The target was the UPF0102 protein BLM37_03420 from unclassified Candidatus Gracilibacteria.

Target sequence: MANISKNIGDVGEDIAARFLESKGYEILEKNFRVRGGEIDLIAKKEEKYFFVEVKFRKNSDFSHPLELFDFRKAKPFMRTFFEYISEKNIDEDDCQIDLIGILPTESGYRIFHKKSVEIDFENLHL

Starting minibinder sequence: MEETKKAAKEILKKLLENKEKGKRLPFLIELEDSTYFFEPEGQDPEAVMKDIIKILKEYEVKSLEAVGGGNEKTYNKMVELAKKAIQ

The two are predicted to dock like this:
């Protein structure tokens, strides 16, 4: 039977992927996973690579879909990022980390796309 | 009224421009800090058209893009709805 039991994260990722495609991005990966980490979307545009965390809000009680990148996710995210670019021989200088927040509306979605998010590794106690 | 007809004309213009490009049919309405994203093929085309017109009337929109060429039935319906709103 169809993938009717997709979790809310998969739904948001699909919406973000279609949004990015409509903006001219090429989607390279959805839910790219390695041992100990994952990245929601990996996309490419104009020889630049985008590593995207997606936040989907079903409940209108949330005031803004964009938040600081969850530090608990930062380490697994960056582990996955470095493994991907090493495997694909991608220059770190050609990479960008983004957040996409999705707020559903009556007839569509309102998308907040925060580009070039800084991940503060110095505050991660490894 | 006239603002509705103006909005509908802009929507129709974008639909016709994208027909020749053969692309998908999402609408992107870019605002200062966000973008409205509509996918008429999976939604009610009349509700989508109404909402797009409302946004164009109520916000200072930076850009409107329509990407056509997907589902022909839905595309033709959107064109029909825009023409009707112009009249």
């Amino acid at each position: 039977m169809a993938n009717i039991s997709k979790n809310i994260g998969d739904v948001g990722e699909d919406i973000a992927a279609r949004f990015l495609e409509s903006k001219g991005y090429e989607i390279l990966e959805k839910n790219f996973r390695v041992r100990g980490g994952e990245i929601d979307l990996i996309a490419k545009k104009e020889e630049k690579y985008f590593f995207v965390e997606v936040k989907f809000r079903k409940n209108s009680d949330f005031s803004h879909p964009l938040e600081l990148f969850d530090f608990r996710k930062a380490k697994p995210f960056m582990r996955t990022f470095f493994e991907y670019i090493s495997e694909k021989n991608i220059d770190e200088d050609d990479c960008q980390i983004d957040l996409i927040g999705i707020l559903p509306t009556e007839s569509g979605y309102r998308i907040f796309h925060k580009k070039s998010v800084e991940i503060d590794f110095e505050n991660l106690h490894l | 009224m006239e603002e509705t007809k103006k909005a509908a004309k802009e929507i129709l213009k974008k639909l016709l421009e994208n027909k020749e490009k053969g692309k998908r049919l999402p609408f992107l309405i870019e605002l200062e800090d966000s973008t409205y994203f509509f996918e008429p093929e999976g939604q009610d085309p009349e509700a989508v058209m109404k909402d797009i017109i409302k946004i164009l009337k109520e916000y200072e929109v930076k850009s409107l893009e329509a990407v056509g060429g997907g589902n022909e039935k839905t595309y033709n319906k959107m064109v029909e709805l825009a023409k009707k709103a112009i009249q």

All structures and outcomes described here were predicted computationally, and none has been checked by experiment.

## Variant 1: A47E

Ala47, in the binder's second helix, only grazed the target's Ser107. With A47E, the variant ranked about the same as the starting design, which remained the parent, the best design so far. Glutamate made equally marginal contact, so its extra length and charge apparently found no use.

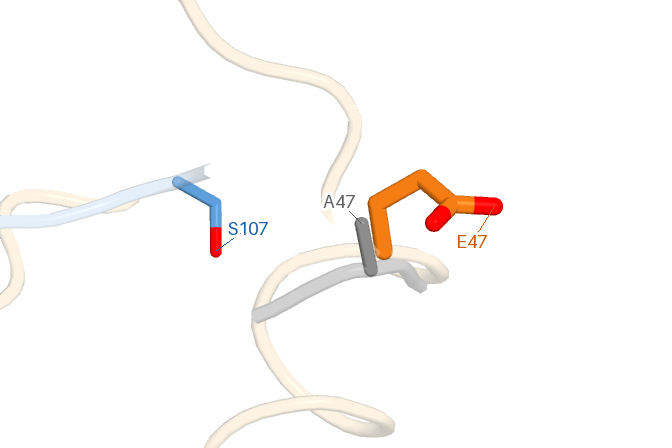
A47E beside the target's Ser107, with the old side chain gray, the new one orange and target residues blue. Throughout, dashed lines are the polar contacts of just the one model drawn; the text follows the consensus of the predictions, so the two can differ.

## Variant 2: S34P

Ser34, in the binder's second strand, hydrogen-bonded to the target's Arg110 and lay against Arg110 and Phe112. S34P ranked far worse than the parent. Proline still touched both residues, but the hydrogen bond disappeared, as did the salt bridge from the binder's Asp33 to Arg110. Proline lacks both a hydroxyl and a backbone NH, and its ring may also have strained a strand that paired directly with the target.

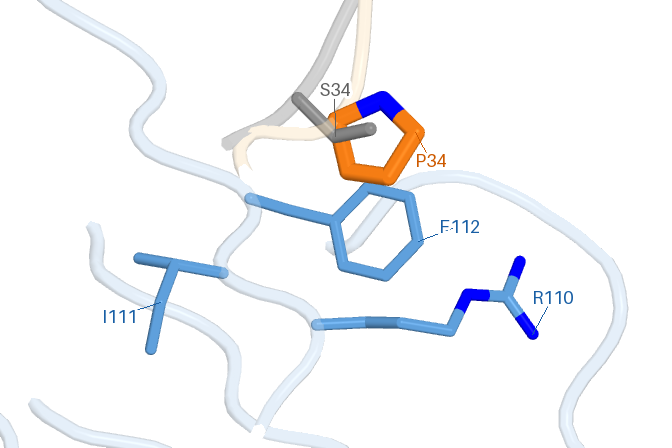
S34P with the target's Arg110, Ile111 and Phe112.

## Variant 3: L31W

The binder's loop residue Leu31 brushed the target's Arg110. Changing it to tryptophan left the ranking essentially level. The ring rested on Arg110, and the binder's Asp33 and Arg24 reached the target's Phe112 and Arg18, respectively. However, Asp33 lost its salt bridge and Arg24 now faced a like charge, so gains and losses may have cancelled.

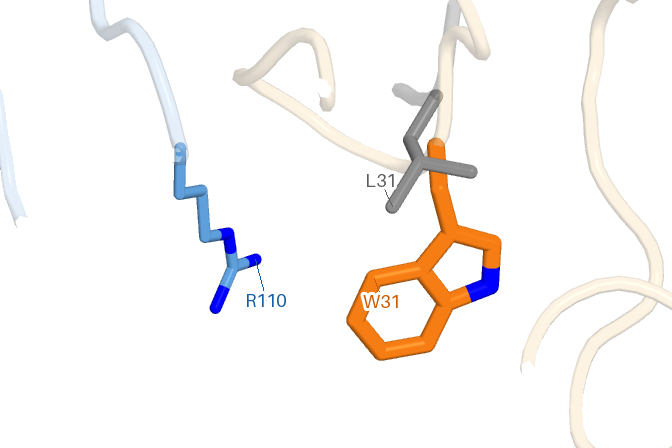
L31W with the target's Arg110.

## Variant 4: T35A

Thr35, in the binder's second strand, touched the target's Phe19 and formed a backbone hydrogen bond with its Ile111. T35A ranked on a par with the parent. Alanine gave up Phe19, and nearby packing shifted, but the backbone bond survived. That bond probably mattered more than the side chain.

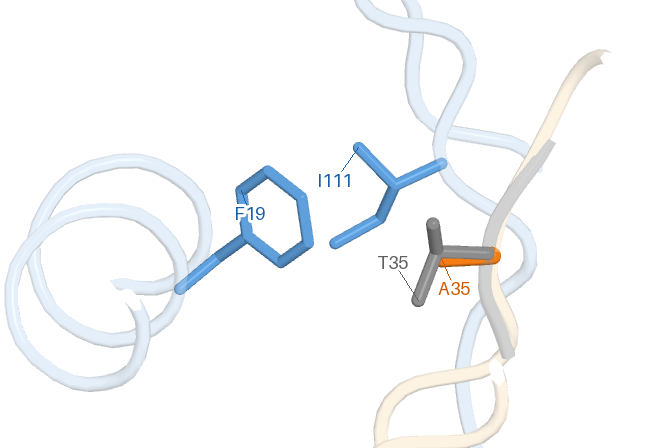
T35A with the target's Phe19 and Ile111.

## Variant 5: D33A

From a binder loop, Asp33 formed a salt bridge with the target's Arg110. D33A made no real difference to the ranking, although alanine lost the bridge and merely skimmed the target's Phe112. The bridge therefore seemed dispensable, suggesting that its loss alone did not explain the cost of S34P.

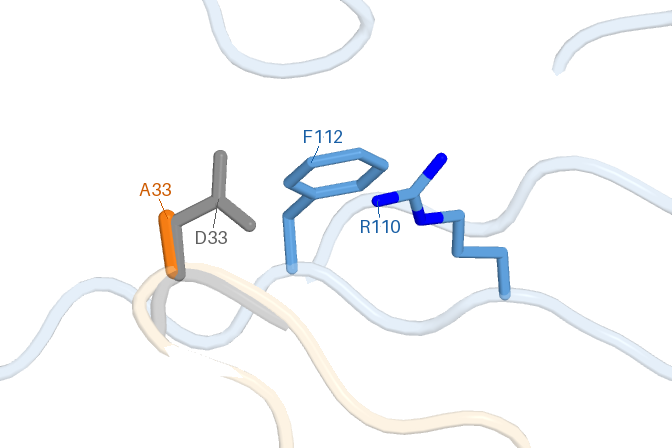
D33A with the target's Arg110 and Phe112.

## Variant 6: E39Q

Glu39, in the binder's second strand, lay against the target's Arg18 and formed a salt bridge with it. The E39Q variant ranked much like the parent. Glutamine stayed against Arg18 and hydrogen-bonded to it, so a neutral polar group of similar size appeared sufficient.

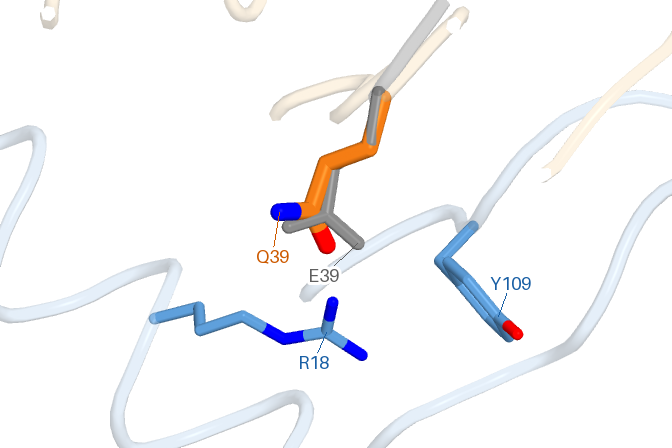
E39Q with the target's Arg18 and Tyr109.

## Variant 7: T35Y

T35Y put a large aromatic group in place of the binder's Thr35, which touched the target's Phe19 and paired with the Ile111 backbone. The ranking held steady. Tyrosine kept both interactions and hydrogen-bonded to the target's Lys23, while the binder's Glu30 lost its salt bridge to that lysine. Small and large residues both served here, plausibly because each preserved the backbone pairing.

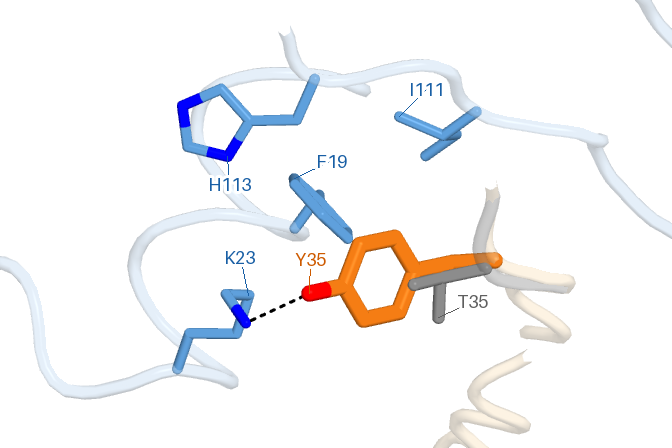
T35Y with the target's Phe19, Lys23, Ile111 and His113.

## Variant 8: E30Y

Glu30, in the binder's first strand, formed a salt bridge with Lys23 on the target's helix. E30Y ranked neither better nor worse. Tyrosine scarcely reached Lys23, implying that this bridge also contributed little. Surface charge pairs often do, because water competes for both partners.

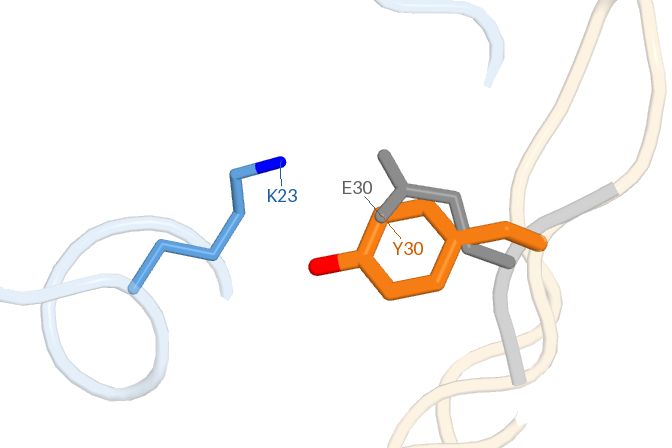
E30Y with the target's Lys23.

## Variant 9: F37V

Phe37, in the binder's second strand, nestled against Ile15, Arg18 and Phe19 of the target's helix and made a backbone hydrogen bond with its Tyr109. With F37V, the design ranked far worse. Valine kept the backbone bond and touched the target's Ile111, but lost all three helix contacts. The binder's Leu28 also came away from the target's Phe19, Ser22 and Lys23. Valine was probably too small to fill the space, loosening the neighboring packing as well.

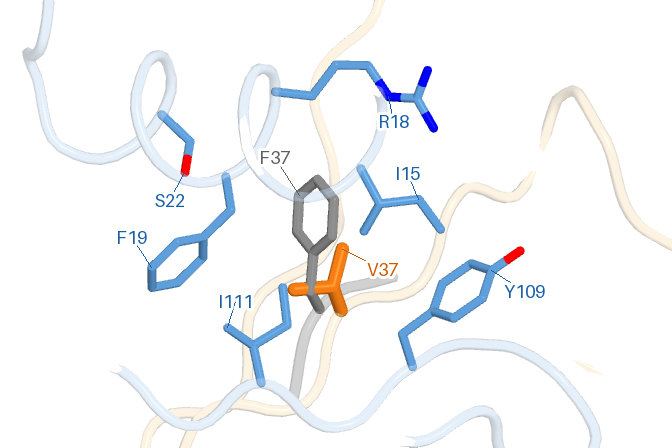
F37V with the target's Ile15, Arg18, Phe19, Ser22, Tyr109 and Ile111.

## Variant 10: D51E

Asp51, in the binder's second helix, touched and hydrogen-bonded to the target's Ser107, close to the like-charged Glu106. D51E ranked better and became the new parent. Glutamate hydrogen-bonded to the target's Thr105 and the Ser107 backbone, and lay against Glu106. Since the like charges remained close, the gain likely came from the extra methylene letting the carboxylate reach more of this loop.

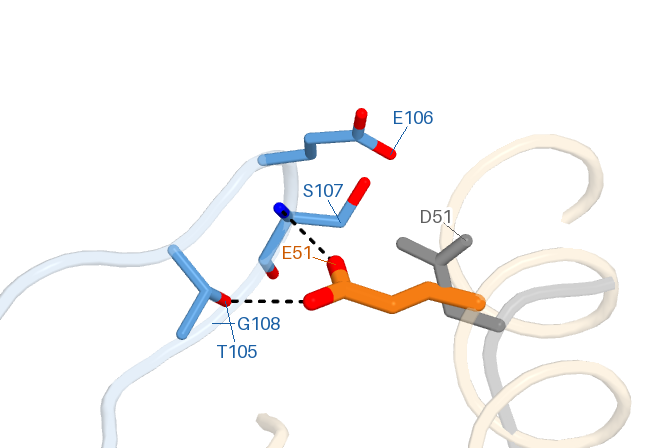
D51E with the target's Thr105, Glu106, Ser107 and Gly108.

## Variant 11: A47M

In the new parent, the binder's Ala47 still sat at the fringe of the target's Ser107. A47M left the ranking about where it was. Methionine made only glancing contact, although the binder's Glu51 gained a hydrogen bond to Ser107. As with glutamate, a longer side chain seemed to find little to hold.

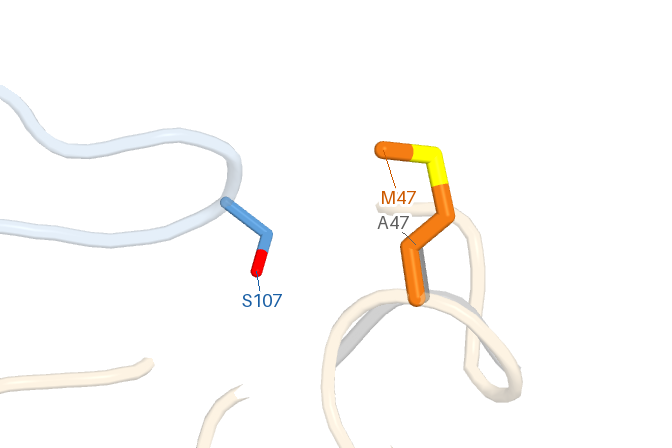
A47M with the target's Ser107.

## Variant 12: F38H

Phe38, in the binder's second strand, covered the target's Ser107 and Gly108. F38H ranked level with the parent. Histidine stayed against Gly108 and hydrogen-bonded to both the side chain and backbone of Ser107. These bonds may only have repaid the cost of taking a more polar ring out of water.

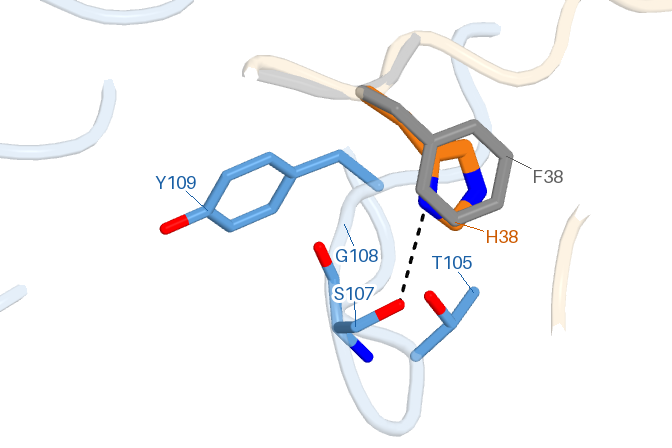
F38H with the target's Thr105, Ser107, Gly108 and Tyr109.

## Variant 13: P26R

Pro26, in the binder's first strand, had no lasting contact with the target. The P26R variant ranked better and replaced the parent, carrying Glu51 with it. Arginine lay against Ser22 of the target's helix and hydrogen-bonded to it. Its reach probably extended the interface, though removing proline from a strand could also have helped.

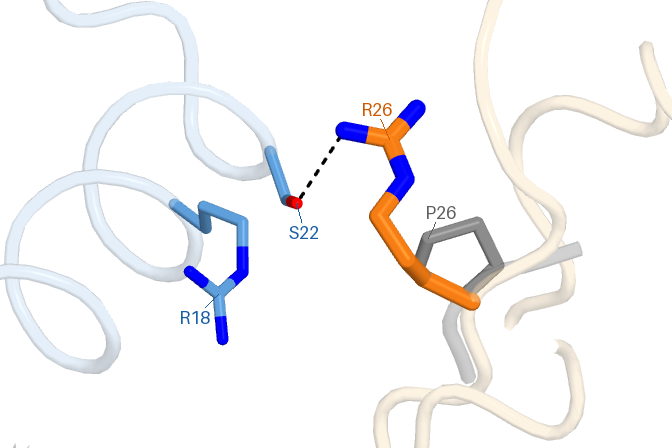
P26R with the target's Arg18 and Ser22.

## Variant 14: F37R

The binder's Phe37 now touched the target's Ile111 as well as Ile15, Arg18 and Phe19, and still paired with the Tyr109 backbone. F37R ranked worse. Arginine retained the backbone bond and contact with Arg18 and Ile111, but lost Ile15 and Phe19 and brought positive charge beside Arg18. The binder's Arg26 lost its hydrogen bond to the target's Ser22, and Leu28 slipped off Phe19 and Ser22. Together with valine, this suggested that the site needed both bulk and hydrophobic character.

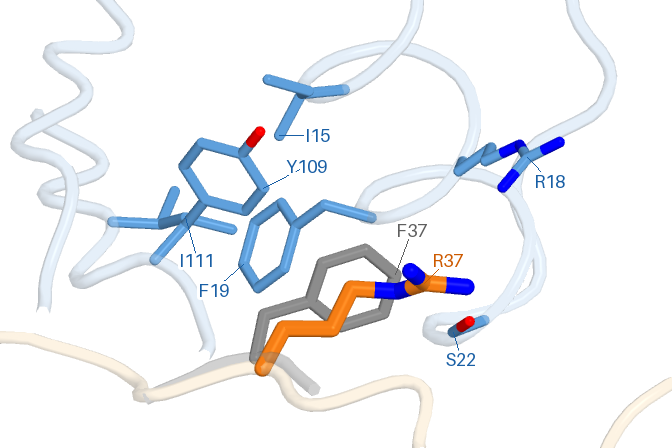
F37R with the target's Ile15, Arg18, Phe19, Ser22, Tyr109 and Ile111.

## Variant 15: R24F

Arg24, in a binder loop, sat near the target's like-charged Arg18. R24F did not appreciably move the ranking. Phenylalanine removed the charge but formed no persistent contact, so any repulsion had probably been mild.

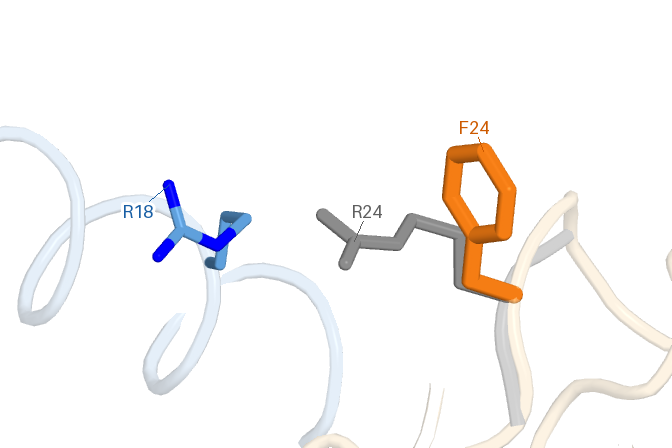
R24F with the target's Arg18.

## Variant 16: L31M

L31M changed the binder loop leucine that lightly touched the target's Arg110. This variant ranked about the same as the parent. Methionine made no consistent contact, and with tryptophan also neutral, the position appeared peripheral.

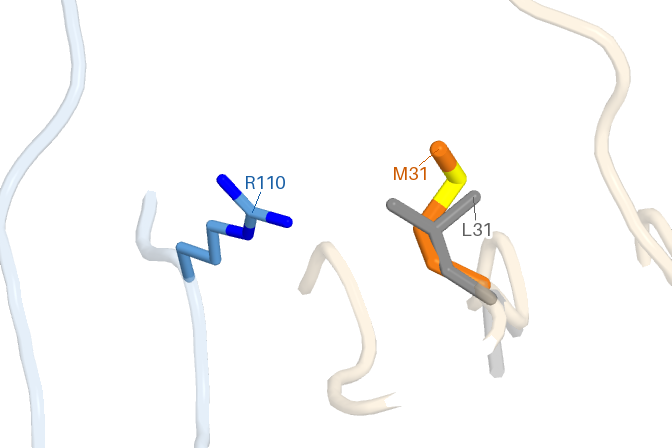
L31M with the target's Arg110.

## Variant 17: V48N

Val48, in the binder's second helix, just reached the target's Ser107. With V48N the ranking was essentially unchanged. Asparagine hydrogen-bonded to the side chain and backbone of Ser107, and the binder's Ala47 backbone and Glu51 also gained bonds to it. The new contacts did not explain the flat outcome.

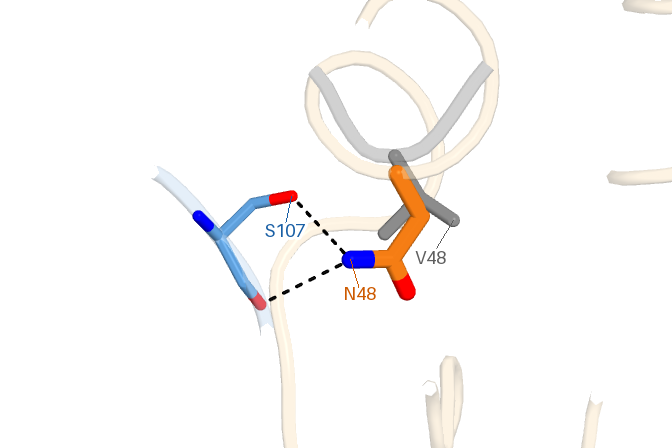
V48N with the target's Ser107.

## The final design

The best design overall carried D51E and P26R, and it ranked far better than the starting design, with a confidently predicted interface.

Final sequence: MEETKKAAKEILKKLLENKEKGKRLRFLIELEDSTYFFEPEGQDPEAVMKEIIKILKEYEVKSLEAVGGGNEKTYNKMVELAKKAIQ

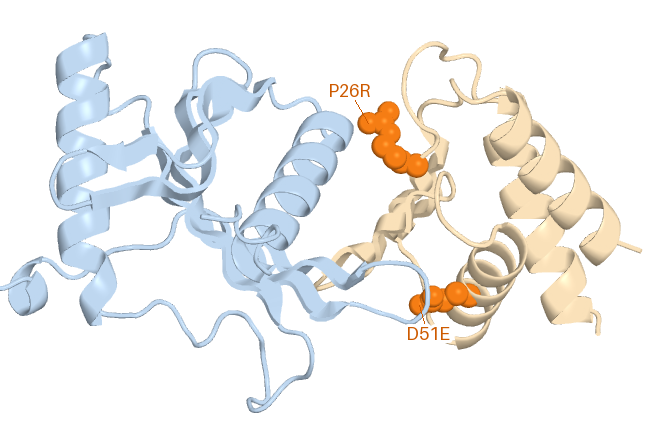
The final complex, with the target pale blue, the binder pale orange and the side chains that differ from the start as orange spheres.

The predictions favor a binder whose second strand pairs, through positions 35 and 37, with the backbone of the target's Ile111 and Tyr109. Position 37 appears to need a large hydrophobic side chain, such as phenylalanine, against the target's Ile15, Arg18 and Phe19, and serine is preferred to proline at 34, beside the target's Arg110. The binder's Leu28 and Tyr36 also lie against the target, but neither was varied.

On either side of this core, the models favor long polar side chains: Glu51 reaching the target's loop from Thr105 to Ser107, and Arg26 reaching its Ser22. They tolerate the loss of individual salt bridges at binder positions 30, 33 and 39, as well as the changes tried at 24, 31, 35, 38, 47 and 48, and extra hydrogen bonds to Ser107 alone bring no clear gain. What they argue against is proline at 34 and a small or positively charged residue at 37.